Side-chain requirements of a minibinder against a Rokubacteria peptidase A2 domain

A loop proline, with a leucine beside it and a second proline nearby, marks the site considered here on the peptidase A2 domain-containing protein of unclassified Candidatus Rokubacteria. These residues form a nonpolar patch bordered by polar side chains, which a 66-residue minibinder meets with its strands and a helix. Every structure and effect on binding described here comes from computation, not measurement.

Target sequence: MPAEHRAAALRLRAPQPRPTPPPGAPPEGATFTFDRRAPITVAVRLNGVPLTLVVDTGAERTVLSPAVMERAGFGGQPGRPIRIVGATGEAAAKLVTVPLLDVAGARIGPVAVIVHELPPAGRAERVDGLLGRDVLDAFTLTVDTASGRATLMLR

Starting binder sequence: DELIYRFENGNYTHESRRRDGRIFIILYDKENDSEIVMEIDEEQARSYREFFRRHGDWRPIRPRRR

Backbone model:
């Protein structure tokens, strides 16, 4: 059984989407390019701090590094201690609920994020975290691998 | 210490308080039984209040008055 996600993952929900936008408002989201030979990354802001997150549809919950949480002013927040299971076994982490994330220009919140250090992803430069299904389910993600373009739009 | 506003939905309680001229957001996550308390400025306070009032199923909770 997927024990690593039993308690937290079964309760993972994207923040509720916005109500229907006012007439004439632009769609919330962005189109961006990516290196077809590297993970897809997206611009996120937490408390005004710009982040680069890997889009990870295989992750049930969004993960941010401790360094990012410190920079965004969450370093003093105790959070909830949790256990996570990864490729190398079980590790301690914590869960911190942030009020608001700006994901590709769309605001979403609150989001309970896992705070844990991430290993480098292959040849990728250091990234600030993983954007998981808890957030991604509020968006329509379209990927055109031929052109190296992606669209992430709040539905 | 003065309560500015409080909103609640099924998963969260969110309030803002003024303490000695400083503004704080307090966000309680009911599902995870965890809380953050973070100082914010006036512009952030207005932005959070507007966002939570307009989005999702948030309900304002009237502060008790004396």
């Amino acid at each position: 059984m997927p024990a690593e996600h039993r308690a937290a993952a079964l309760r993972l929900r994207a923040p509720q989407p916005r109500p229907t936008p006012p007439p004439g408002a632009p769609p919330e989201g962005a189109t961006f390019t990516f290196d077809r030979r590297a993970p897809i990354t997206v611009a996120v802001r937490l408390n005004g701090v710009p982040l680069t997150l890997v889009v990870d549809t295989g992750a049930e919950r969004t993960v941010l590094s401790p360094a990012v949480m410190e920079r965004a002013g969450f370093g003093g927040q105790p959070g909830r201690p949790i256990r996570i299971v990864g490729a190398t076994g079980e590790a301690a982490a914590k869960l911190v609920t942030v009020p608001l994330l700006d994901v590709a220009g769309a605001r979403i919140g609150p989001v309970a994020v896992i705070v844990h250090e991430l290993p480098p992803a292959g040849r990728a430069e250091r990234v600030d975290g993983l954007l998981g299904r808890d957030v991604l389910d509020a968006f329509t993600l379209t990927v055109d691998t031929a052109s190296g373009r992606a669209t992430l739009m709040l539905r | 210490d003065e309560l500015i506003y409080r909103f609640e939905n099924g998963n969260y309680t969110h309030e803002s308080r003024r303490r000695d001229g400083r503004i704080f957001i307090i966000l309680y996550d009911k599902e995870n039984d965890s809380e953050i308390v973070m100082e914010i400025d006036e512009e952030q306070a207005r932005s959070y209040r507007e966002f939570f009032r307009r989005h999702g199923d948030w309900r304002p909770i009237r502060p008790r008055r004396r």

In the starting model, target Pro99 is surrounded by binder Ile25, Leu27 and Ile36 from the strands and Tyr48 and Phe52 from the helix. All mutations are in the binder, and each variant is built on and compared with the incumbent, the best design so far.

Mutating methionine 38 to glutamine reduces predicted binding. The methionine, in the fourth strand, rests against target Phe74, whereas the variant cannot be placed reliably on the target. A polar amide is probably a poorer partner for that aromatic ring.

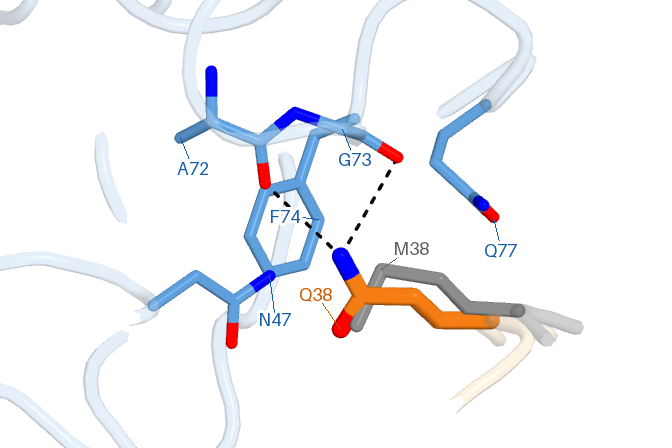
Methionine 38 to glutamine near target Phe74 and Gln77, with the old side chain in gray, the new one in orange and target residues in blue. The close-ups each come from a single predicted structure, whose polar contacts are dashed; a bond that most other predictions lack is treated as absent in the text.

Tyrosine 48 to valine with phenylalanine 52 to leucine is predicted to be roughly neutral, and the incumbent stays. The binder adopts a different pose, in which position 48 keeps target Leu100 but exchanges Pro99 for Arg107. Binder Leu52 only grazes target Gly109 and Pro110, where phenylalanine lay against Pro99 and Pro110. The rearrangement may compensate for the smaller helix side chains.

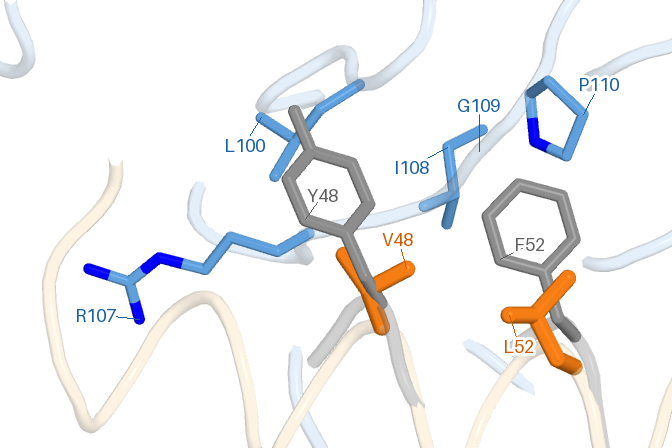
Tyrosine 48 to valine and phenylalanine 52 to leucine, with the old binder overlaid on the new pose beside target Leu100, Arg107 and Pro110.

The modelled interface deteriorates with histidine 55 to glutamine and aspartate 57 to glutamine. Neither original loop residue holds a steady contact with the target, and the variant's placement is uncertain, so the contacts do not explain the loss.

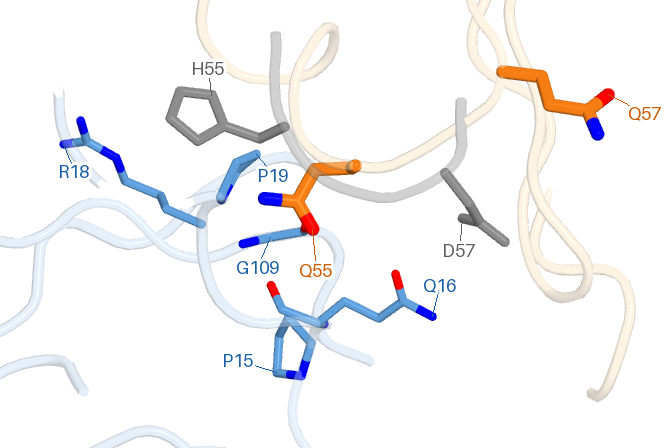
Histidine 55 to glutamine and aspartate 57 to glutamine, overlaid on the earlier pose near target Gln16, Arg18 and Pro19.

Isoleucine 36 to glutamine with phenylalanine 52 to aspartate is predicted to be strongly deleterious. The isoleucine, in the fourth strand, touches target Phe74, Gln77 and Pro99, and the phenylalanine covers target Pro99 and Pro110. No dependable binding mode remains. Burying an amide and a charge against these nonpolar rings is likely to be costly, although the two effects cannot be separated.

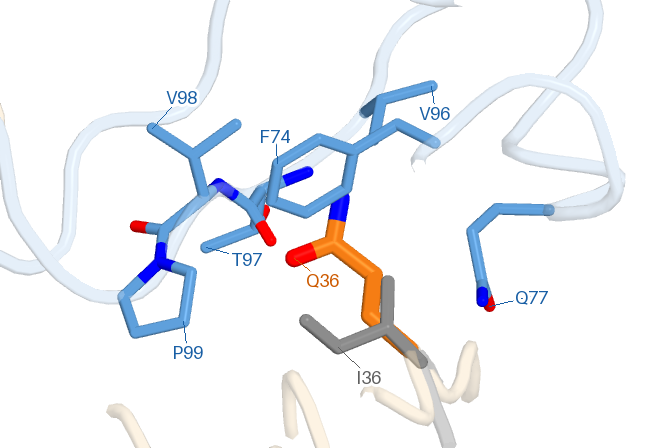
Isoleucine 36 to glutamine, overlaid on the earlier pose near target Phe74, Gln77 and Pro99.

Combining glutamine 44 to phenylalanine with aspartate 57 to asparagine gives a variant far inferior by the score. The helix glutamine hydrogen-bonds to target Asn47, while the loop aspartate has no stable partner, and the variant has no well-defined pose. A phenyl ring cannot supply that hydrogen bond, a plausible cause, though the loop mutation may contribute.

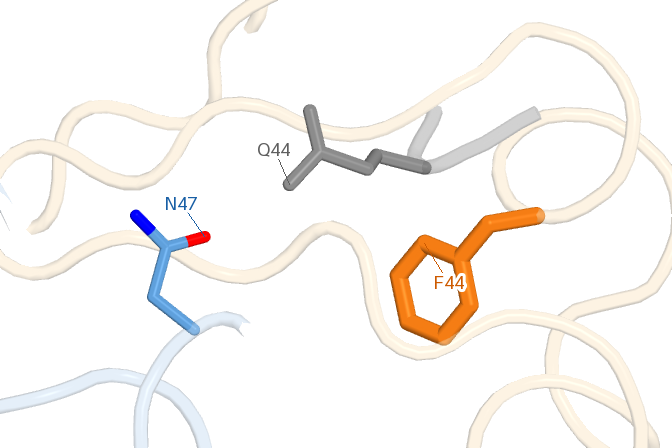
Glutamine 44 to phenylalanine, superposed on the earlier pose beside target Asn47.

On its own, tyrosine 48 to methionine is expected to hurt considerably. The tyrosine lies against target Pro99 and Leu100, and with methionine the model finds no convincing placement. A flexible chain may substitute poorly for the ring in this arrangement, even though valine is tolerated in another pose alongside binder Leu52.

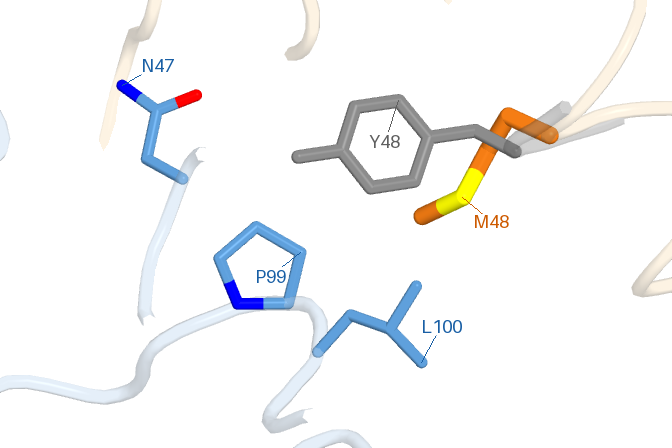
Tyrosine 48 to methionine, superposed on the earlier pose near target Asn47, Pro99 and Leu100.

With histidine 14 to phenylalanine, the modelled interface improves, and this variant becomes the incumbent. The histidine, in the second strand, has no lasting target contact, whereas phenylalanine brushes target Pro99. The pose shifts, and binder Ile25 loses its packing against that proline. A more hydrophobic ring may suit the edge of the patch, but so light a contact is only a partial explanation.

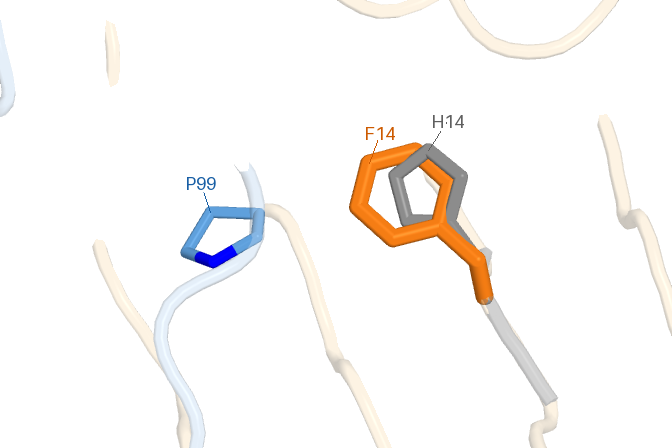
Histidine 14 to phenylalanine beside target Pro99, with the old binder overlaid on the new pose.

Changing tyrosine 48 to glutamate sharply reduces predicted binding. The ring that covered target Pro99 and Leu100 is gone, and the binder's position becomes uncertain. A carboxylate would presumably shed water here without gaining a compensating partner.

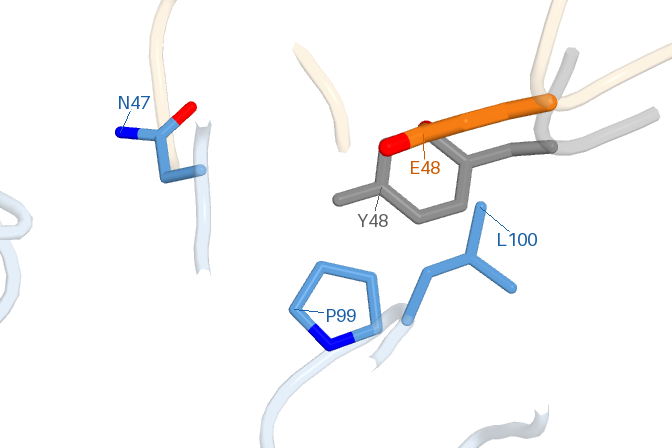
Tyrosine 48 to glutamate with target Asn47, Pro99 and Leu100.

Tyrosine 12 to arginine is predicted to be highly deleterious. From the second strand, the tyrosine contacts target Thr97 and Pro110, while the arginine variant yields no trustworthy pose. A long, charged side chain seems ill suited to covering the proline.

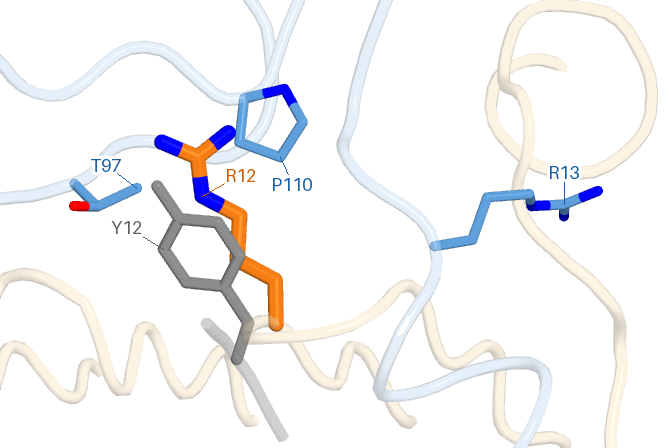
Tyrosine 12 to arginine with target Arg13, Thr97 and Pro110.

On mutation of phenylalanine 51 to leucine, the modelled interface deteriorates markedly. This helix residue spans target Leu100, Arg107, Ile108 and Gly109, and the variant cannot be positioned with confidence. Because leucine is also hydrophobic, the ring's breadth and flatness probably matter.

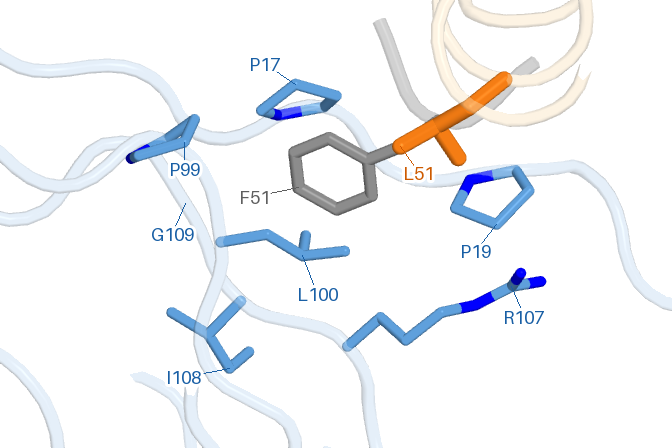
Phenylalanine 51 to leucine with target Leu100, Arg107, Ile108 and Gly109.

Serine 34 to threonine is expected to help and is carried forward with Phe14. The serine, in the fourth strand, scarcely reaches target Arg80 and Thr97. In a shifted pose, threonine leans on the arginine and hydrogen-bonds to target Thr97. Its extra methyl group may add packing and orient the hydroxyl, and its branching generally suits strands.

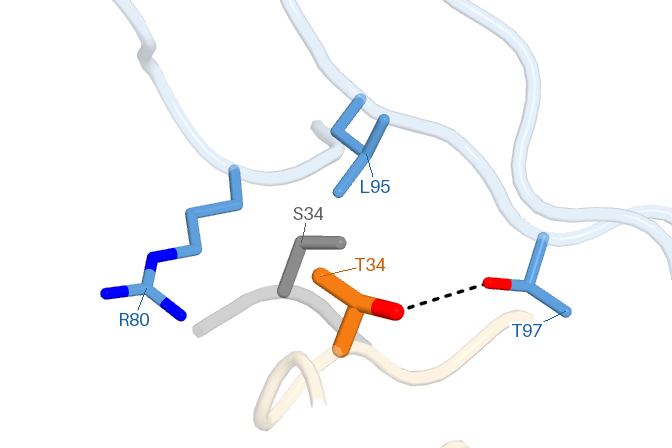
Serine 34 to threonine with target Arg80, Leu95 and Thr97.

The isoleucine 25 to serine variant is inferior by the score. A marginal contact from the third strand to target Pro99 disappears, and the effects spread. Binder Ile36 and Phe52 lose target Pro99, and binder Phe51 loses target Gly109, although binder Tyr12, Phe14 and Leu27 gain packing on target Thr97, Pro99 and Val98, respectively. The isoleucine may serve mainly to support its neighbours.

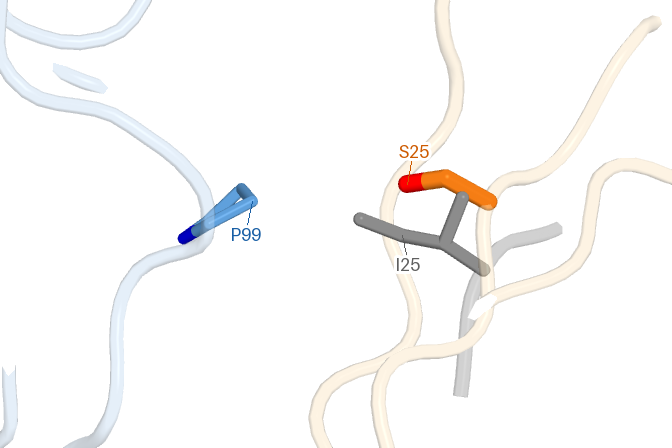
Isoleucine 25 to serine beside target Pro99.

Tyrosine 12 to histidine leaves predicted binding essentially unchanged and is not retained. Either ring sits against target Pro110, though binder Phe51 loses its contact with target Gly109. The smaller ring appears sufficient for the proline.

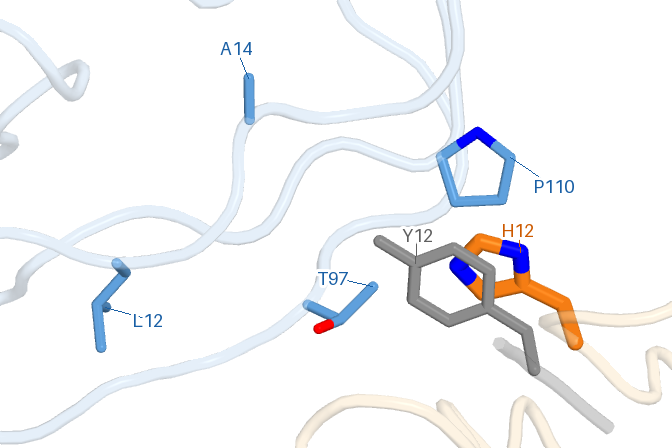
Tyrosine 12 to histidine with target Thr97 and Pro110.

Pairing phenylalanine 51 to leucine with histidine 55 to phenylalanine greatly reduces predicted binding. The pose shifts, and leucine keeps only target Leu100, giving up Arg107, Ile108 and Gly109. Loop position 55 makes no steady contact before or after. The result agrees with that of the leucine mutation alone, again suggesting a need for the broad ring.

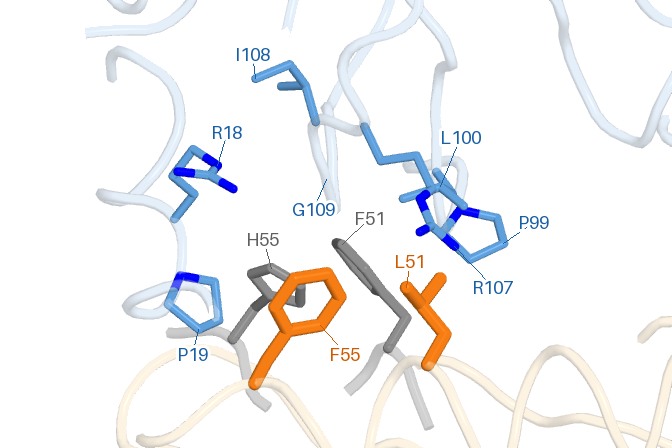
Phenylalanine 51 to leucine and histidine 55 to phenylalanine with target Leu100, Arg107, Ile108 and Gly109.

Tyrosine 12 to isoleucine is about level by the score, so the incumbent stands. Isoleucine preserves the contact with target Pro110, while binder Phe14 settles against target Pro99 and binder Arg54 against target Pro22. Given the histidine and arginine results, this position seems to need uncharged packing surface, aromatic or not.

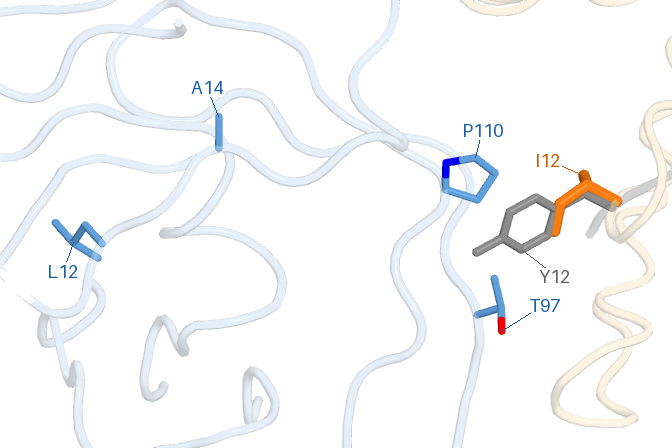
Tyrosine 12 to isoleucine with target Thr97 and Pro110.

Together, aspartate 29 to serine and asparagine 32 to serine are expected to hurt severely. The aspartate, in the third strand, both packs against and hydrogen-bonds to target Thr97. The loop asparagine touches target Leu95 and forms a backbone hydrogen bond with target Arg80. The variant has no reliable pose, perhaps because serines are too short to preserve this network or because they alter the loop's shape.

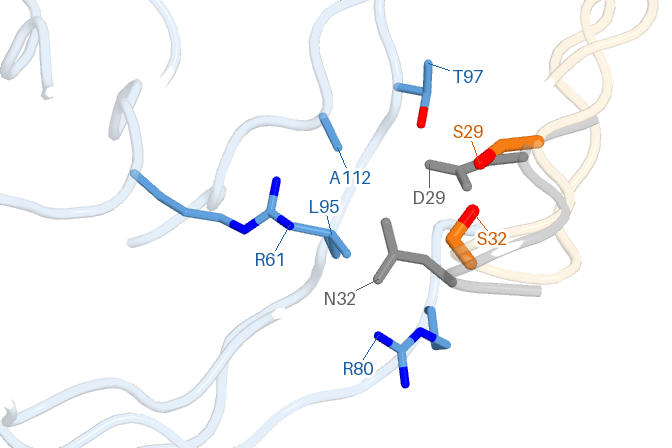
Aspartate 29 to serine and asparagine 32 to serine with target Arg80, Leu95 and Thr97.

Phenylalanine 52 to tyrosine with glycine 56 to threonine is predicted to be beneficial, and both are kept. Tyrosine retains the packing on target Pro99 and Pro110 and adds a hydrogen bond to the Pro99 backbone. Neither residue at loop position 56 steadily engages the target. The new hydroxyl is a reasonable explanation, but no variant isolates it.

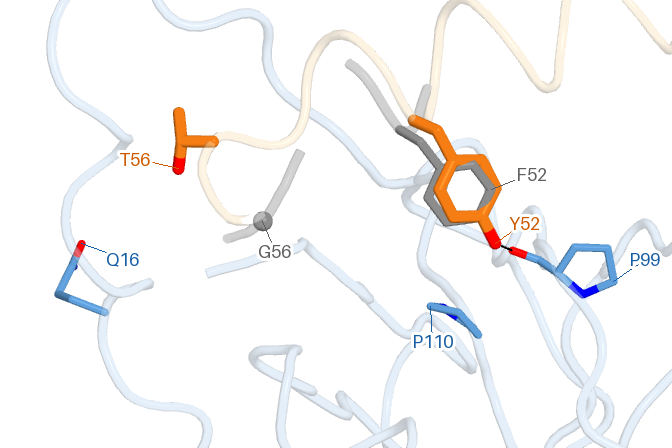
Phenylalanine 52 to tyrosine and glycine 56 to threonine with target Gln16, Pro99 and Pro110.

This variant, carrying Phe14, Thr34, Tyr52 and Thr56, is the best overall. It is far superior to the start by the score, and its interface is predicted with confidence.

Final binder sequence: DELIYRFENGNYTFESRRRDGRIFIILYDKENDTEIVMEIDEEQARSYREFYRRHTDWRPIRPRRR

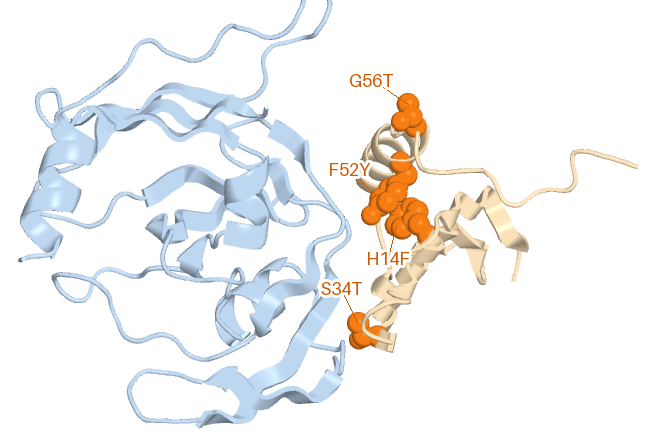
The final complex, with the target in pale blue, the binder in pale orange and side chains that differ from the start as orange spheres.

The predictions favor a binder that covers target Pro99, Leu100 and the stretch from Arg107 to Pro110 with aromatic helix residues: tyrosine at 48, phenylalanine at 51 and a ring at 52, possibly best as tyrosine. Nonpolar residues at binder positions 14, 25, 27, 36 and 38 complete or support this surface and extend it to target Phe74, while binder position 12 accepts tyrosine, histidine or isoleucine. At the rim, the favored design uses Asp29, Asn32 and Thr34 to engage target Arg80, Leu95 and Thr97, and its Gln44 to bond with target Asn47, although only Thr34 is tested alone. The models argue against charges at binder positions 12, 48 and probably 52, polar replacements in the hydrophobic strand surface, and trading the ring for leucine at 51 or methionine at 48.